Researcher: The target is a bacterial SufD family protein, involved in iron-sulfur cluster assembly. The site is a mostly helical patch, and the design is an 80-residue minibinder.

Target: MKFTDPSGNKTIQIIDDIPVEISLEDFSNGSRDFNLTIELIAENAECHVKGRTQCTGTDKKSWKVKQLFKGKNQTGSIDLRGTAEDQSFLGFDGNGTLTSESEQADAKITEKIILFDQAKGKSLPVLRVETDKVKSAGHGASIAPVDPEKILYFQARGINKKTAENLIKTGFLK

Starting binder: MTEEEAKKRKEELKKAIESGTATVEQAVRTVKAMMKFQMDPEQQKDIKKLIKTIREAEEKGDGEAVKHFMELLLMAFGFD

In silico complex, binder last:
Amino acid sequence: MKFTDPSGNKTIQIIDDIPVEISLEDFSNGSRDFNLTIELIAENAECHVKGRTQCTGTDKKSWKVKQLFKGKNQTGSIDLRGTAEDQSFLGFDGNGTLTSESEQADAKITEKIILFDQAKGKSLPVLRVETDKVKSAGHGASIAPVDPEKILYFQARGINKKTAENLIKTGFLK
Amino acid sequence: MTEEEAKKRKEELKKAIESGTATVEQAVRTVKAMMKFQMDPEQQKDIKKLIKTIREAEEKGDGEAVKHFMELLLMAFGFD
């Protein structure tokens, strides 16, 4: 499944054991909020969310991605990466809930934001665990401002700001 | 060369840069391998500029600049 410039609210139910890959991409101008809820229903349900976005100008973008583990031997991942530049704002809010019906879930949330200029970011991954029958669960977040003195260092030696930032953004957002 | 072999070469370059043993020739070979698997023209253009800058810094004997630009190359490959 592929969502380009997603906004609003969407709920997806995983009702069989065929692996589902969800791709989120937003590289367009404009402010948007997206709320995605994924319910893993079937035994052995598997869902992987990969999101990539770029926020520029004064735009504000927010992605809230929730996975609810409601059965046995389910696998879910949320992998969000984004960049923000100028005076923009980018927020990630990944959530994994291992409900009391969950057994042997494998849940992972990774959220990373790189900031340029005066941009701001927020990253709030949460794993809510309502069962003691967990296979694996983990989350991590990072927000990394790029040091403007490094950009100046590169400029003084022949790599202008635009080129340096594009190199960083392109590699990070793959 | 397979995508997995290119990924291994990328990891080897990362370790060499972190230990200060990377050479410009190793970096060039790694870039060439990575270009075969998927790089748009704009990304290729920017990486070629970076490689040219690394070569120029090496020719001037500016080892500190070579180190800093090698670290930028790692970021361009998506290591973080």

Modeller: All structures and binding effects here are computed, and would need experiments to confirm them. Residues we name up to position 80 are the binder's; higher numbers are the target's. Each round modifies the template, the best design so far, and is compared with it.

Researcher: Round one combines Gln43His, Asp46Leu and Glu64Pro. In helix 3, Gln43 rests on Thr170 and Asp46 on Thr163 and Leu167; in helix 4, Glu64 grazes Tyr153. What happens?

Modeller: Computed binding goes down sharply, and no reliable pose emerges. Proline may disrupt helix 4, but the changes cannot be separated.

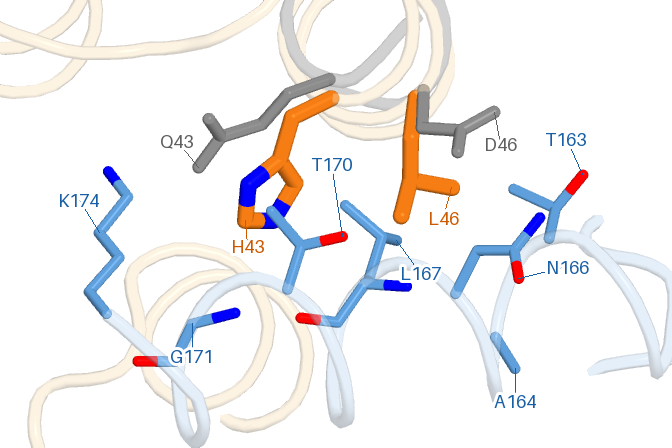
Asp46Leu and Gln43His overlaid on the template's pose near Thr163, Leu167 and Thr170, with old side chains gray, new ones orange and target residues blue. Throughout, dashed lines are the polar contacts of just the one model drawn; the description keeps to bonds found in a majority of the models.

Researcher: What about Glu42Lys, Phe69Asp and Asp80Asn? Glu42 in helix 3 brushes Asn166, Phe69 in helix 4 lies against Phe154, Arg157 and Ile159, and the terminal Asp80 forms a salt bridge with Lys112.

Modeller: That design ranks lower. The binder shifts, Lys42 has no stable partner, and Asn80 makes only faint contacts. Asp69 pairs with Arg157, which may be poor compensation for the lost aromatic packing.

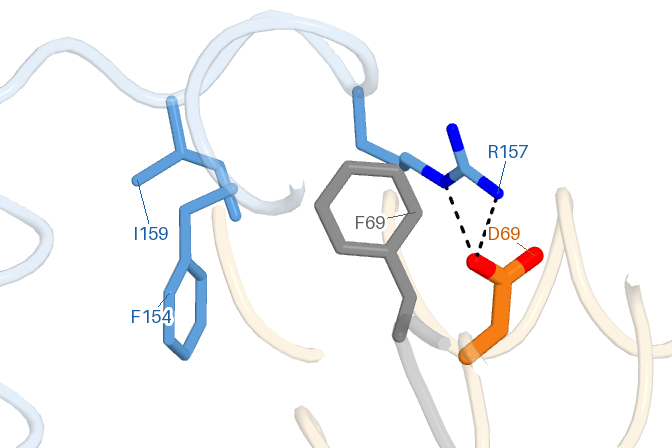
Phe69Asp beside Phe154, Arg157 and Ile159.

Researcher: Next come Asp46Gln, Ala65Lys and Ala76Ser. Asp46 contacts Thr163 and Leu167; in helix 4, Ala65 skims Tyr153 and Arg157, and Ala76 meets Leu167.

Modeller: This is a much poorer predicted binder, with no dependable placement. Larger or more polar groups may fit badly where the alanines sit, though neither change is isolated.

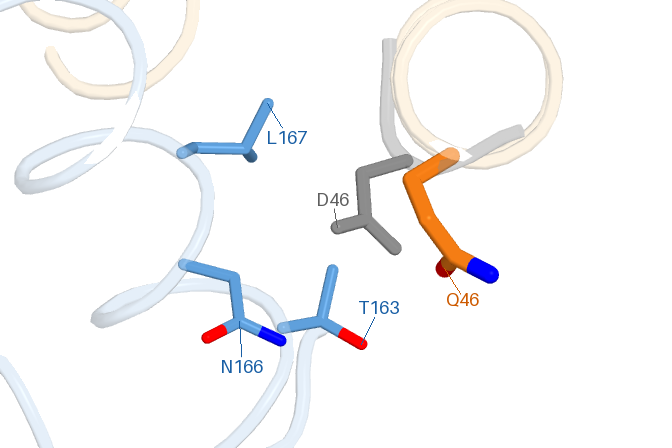
Asp46Gln overlaid on the template's pose near Thr163, Asn166 and Leu167.

Researcher: And Lys49Ala alone? That helix 3 lysine lightly touches Ile159 and Thr163.

Modeller: The modelled interaction gets weaker. Alanine keeps only the faint Ile159 contact, so lysine's reach toward Thr163, or its charge, probably contributes.

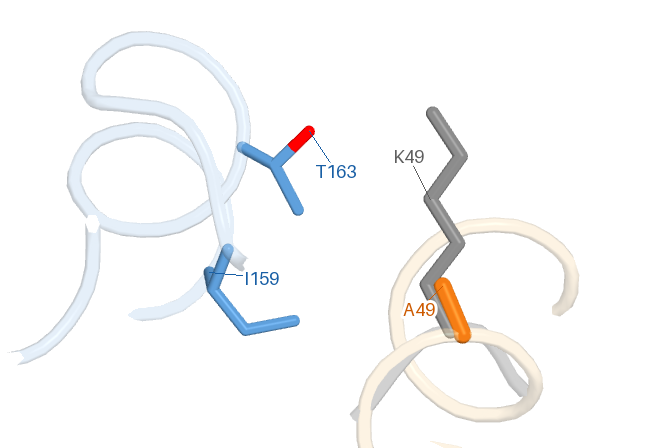
Lys49Ala beside Ile159 and Thr163.

Researcher: Asp46Ala shortens the side chain lying on Thr163 and Leu167. How does it fare?

Modeller: It is far inferior by the score. The binder moves, putting Ala46 on Ile159. Gln43 and Lys49 gain hydrogen bonds, but Leu50 leaves Leu167 and Thr53 leaves Ile159. Aspartate seems to help position helix 3.

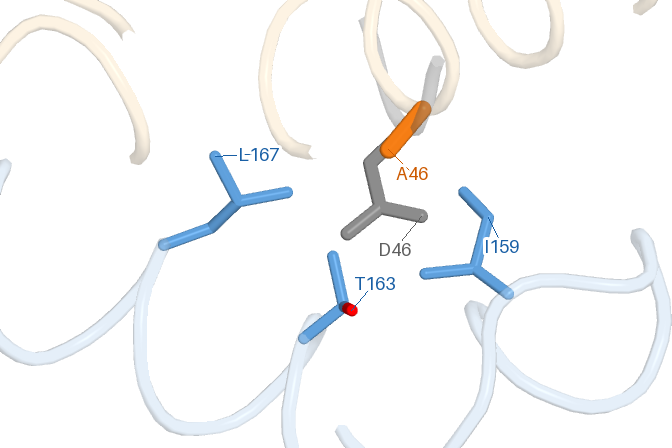
Asp46Ala near Ile159, Thr163 and Leu167, with the old binder overlaid on the new pose.

Researcher: Phe69Trp enlarges the ring that meets Phe154, Arg157 and Ile159.

Modeller: Computed binding drops steeply, leaving the pose uncertain. The space plausibly suits a phenyl ring better than a bulkier indole.

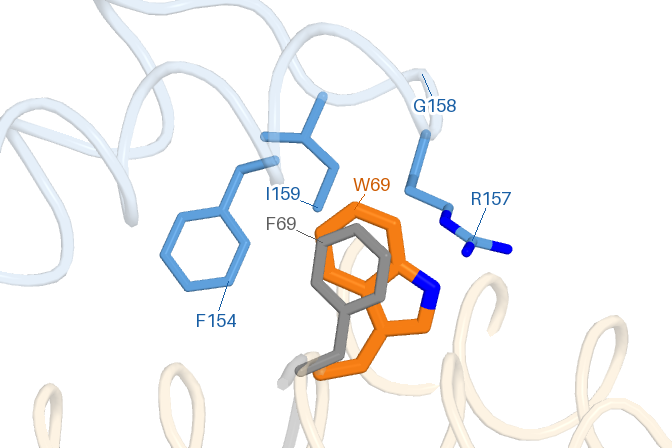
Phe69Trp among Phe154, Arg157 and Ile159.

Researcher: What does Ala76Gln do, where a methyl group sits against Leu167?

Modeller: It ranks much lower. Glutamine still touches Leu167 and hydrogen-bonds to its backbone and to Thr170. However, Met75 trades Ile168 for Gly171, and Gln43 loses Thr170. The new bonds apparently fail to repay the disturbed packing.

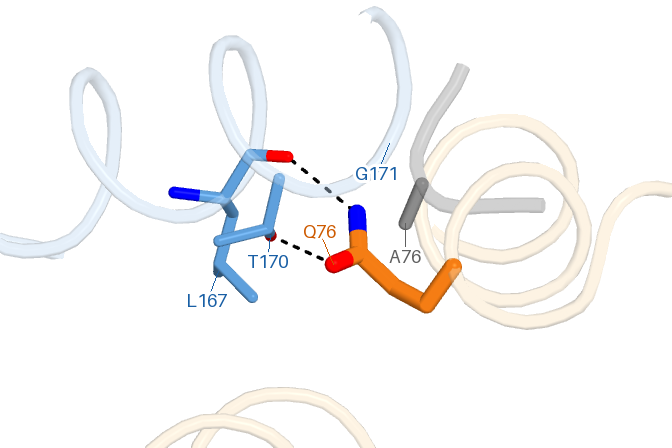
Ala76Gln beside Leu167, Thr170 and Gly171.

Researcher: Round eight has Gln38Asp, Ile47Trp and Leu72Asp. Gln38, in a loop, grazes Lys174, and Ile47 in helix 3 grazes Leu167. Leu72 in helix 4 nestles among Phe154, Leu167 and Ile168.

Modeller: The modelled interaction gets far weaker, with no trustworthy arrangement. Burying a charge among hydrophobic residues is usually costly, making Asp72 a suspect, but the other changes could contribute.

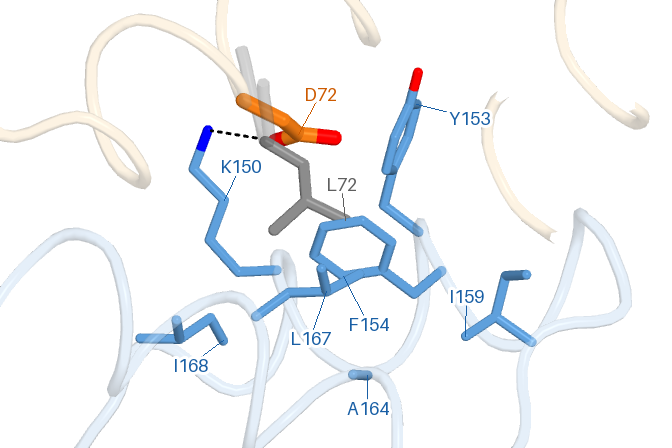
Leu72Asp among Phe154, Leu167 and Ile168.

Researcher: Asp80Phe replaces the salt bridge partner of Lys112 with a ring.

Modeller: The result is a considerably poorer predicted binder. Phe80 only brushes Arg81, while Asp46 and Leu50 lose Leu167 and Gln43 loses Thr170. A large nonpolar group may be ill suited beside the target's basic residues.

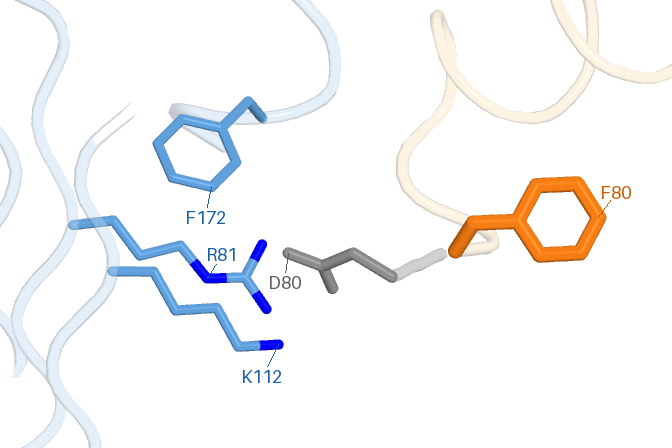
Asp80Phe near Arg81, Lys112 and Phe172.

Researcher: How about Asp46Tyr, Leu72Trp and Asp80Gln? Asp46 touches Thr163 and Leu167, Leu72 sits in the hydrophobic cluster, and Asp80 pairs with Lys112.

Modeller: Together they rank far lower. No convincing pose is found, so contacts cannot explain it, although crowding by the two rings is plausible.

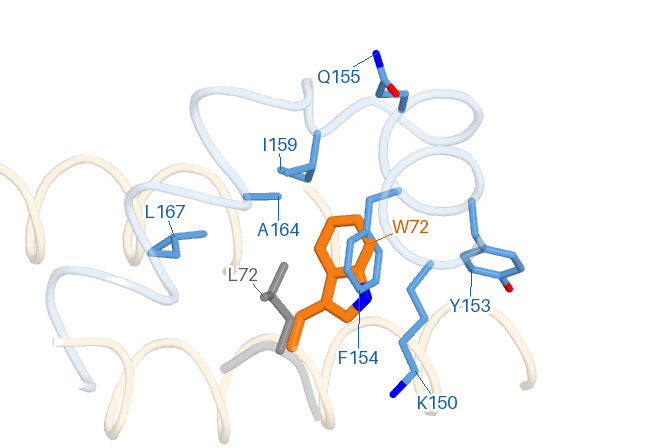
Leu72Trp overlaid on the template's pose near Tyr153, Phe154 and Leu167.

Researcher: The template is still the starting design. What of Thr53Met, where helix 3 leans on Ile159?

Modeller: Computed binding goes down. Methionine reaches Gly158 as well as Ile159, and hydrogen bonds appear elsewhere, but helix 3 loses contacts with Leu167 and Thr170. The longer side chain may nudge that helix aside.

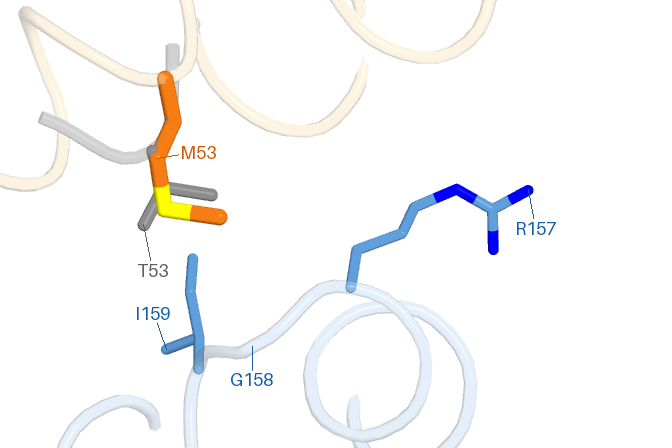
Thr53Met beside Arg157, Gly158 and Ile159.

Researcher: And Thr53Ala, at the same Ile159 contact?

Modeller: The modelled interaction gets stronger, and this becomes the template. Alanine keeps Ile159, while Lys49 settles against Thr163. Given the methionine result, a small residue probably lets helix 3 sit more snugly.

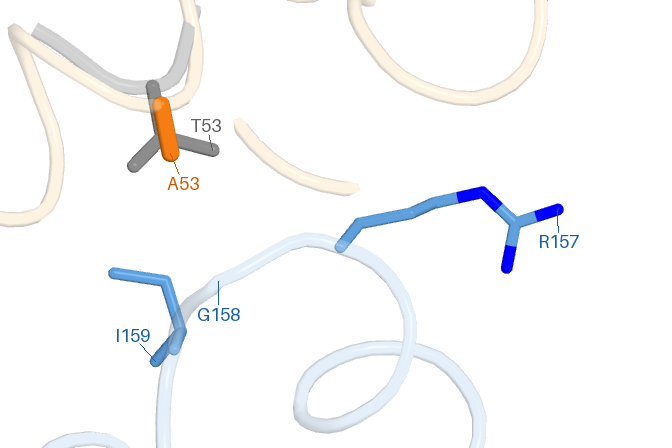
Thr53Ala beside Arg157, Gly158 and Ile159.

Researcher: With Ala53 in place, Met75Thr alters the helix 4 residue resting on Ile168.

Modeller: That is markedly inferior by the score. Threonine loses Ile168 and merely skims Gly171. Despite new contacts from Leu50 and Ala76, methionine's long, nonpolar reach appears important.

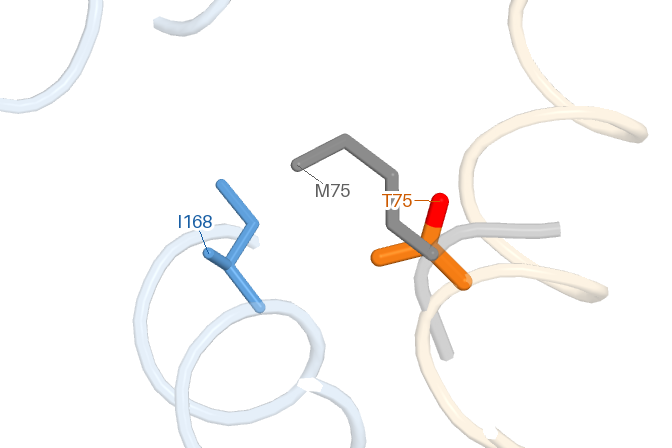
Met75Thr beside Ile168.

Researcher: Next are Gln38Val, His68Phe and Met75Ile. In this template, Gln38 has a backbone hydrogen bond to Lys174, His68 in helix 4 lies on Tyr153, and Met75 on Ile168.

Modeller: Computed binding falls a long way, and the binder cannot be reliably placed. Isoleucine, like threonine, branches near the backbone and might fit poorly at 75, but the cause is unresolved.

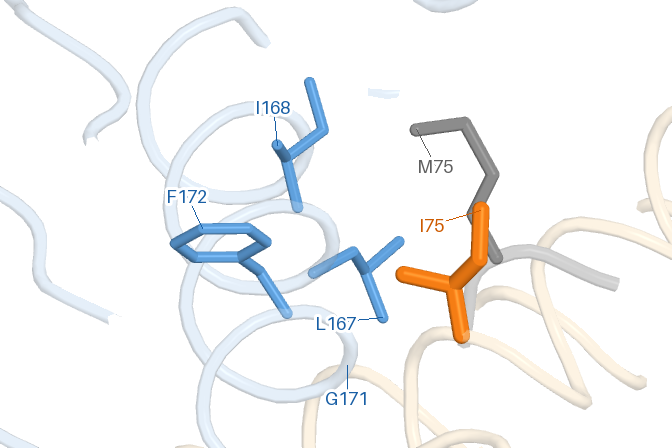
Met75Ile near Leu167, Ile168, Gly171 and Phe172.

Researcher: What about Gln43Glu, Phe77Leu and Asp80Asn? Gln43 touches Thr170, Phe77 in helix 4 has no lasting target contact, and Asp80 now pairs with both Arg81 and Lys112.

Modeller: This is a better predicted binder and becomes the template. Glu43 keeps Thr170 and adds a salt bridge to Lys174, which Leu77 grazes. Asn80 gives up its salt bridges and rests on Phe172. The new charge pair may help, but no single change can take the credit.

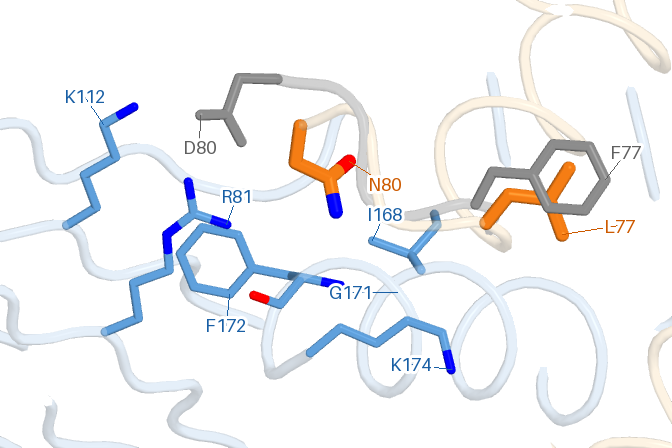
Asp80Asn and Phe77Leu near Arg81, Lys112, Phe172 and Lys174.

Researcher: Which design is best overall?

Modeller: That one, which ranks higher than the start and carries Gln43Glu, Thr53Ala, Phe77Leu and Asp80Asn.

Final binder: MTEEEAKKRKEELKKAIESGTATVEQAVRTVKAMMKFQMDPEEQKDIKKLIKAIREAEEKGDGEAVKHFMELLLMALGFN

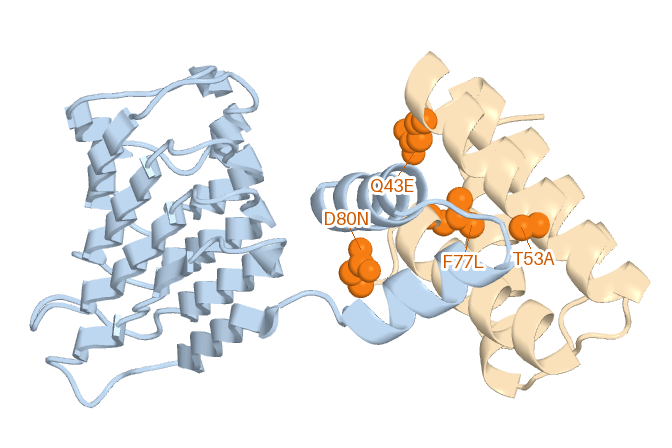
The final complex, with the target pale blue, the binder pale orange and the changed side chains as orange spheres.

Researcher: So what does this target want from a binder?

Modeller: The predictions favor a closely fitted hydrophobic face against the target's Phe154, Ile159, Leu167 and Ile168. Binder helix 4 supplies phenylalanine at 69, leucine at 72, flexible methionine at 75 and small alanine at 76, though Leu72 is only changed alongside other residues. On helix 3, they favor aspartate at 46, lysine at 49 and alanine at 53, with Leu50 against Leu167. At the edge, Glu43, Leu77 and Asn80 are supported only as a set.

They argue against extra bulk at 53, 69 or 76, shortening 46, 49 or 75, phenylalanine at 80, and probably charges in the hydrophobic center. Preserving the existing packing tends to count for more than adding hydrogen bonds.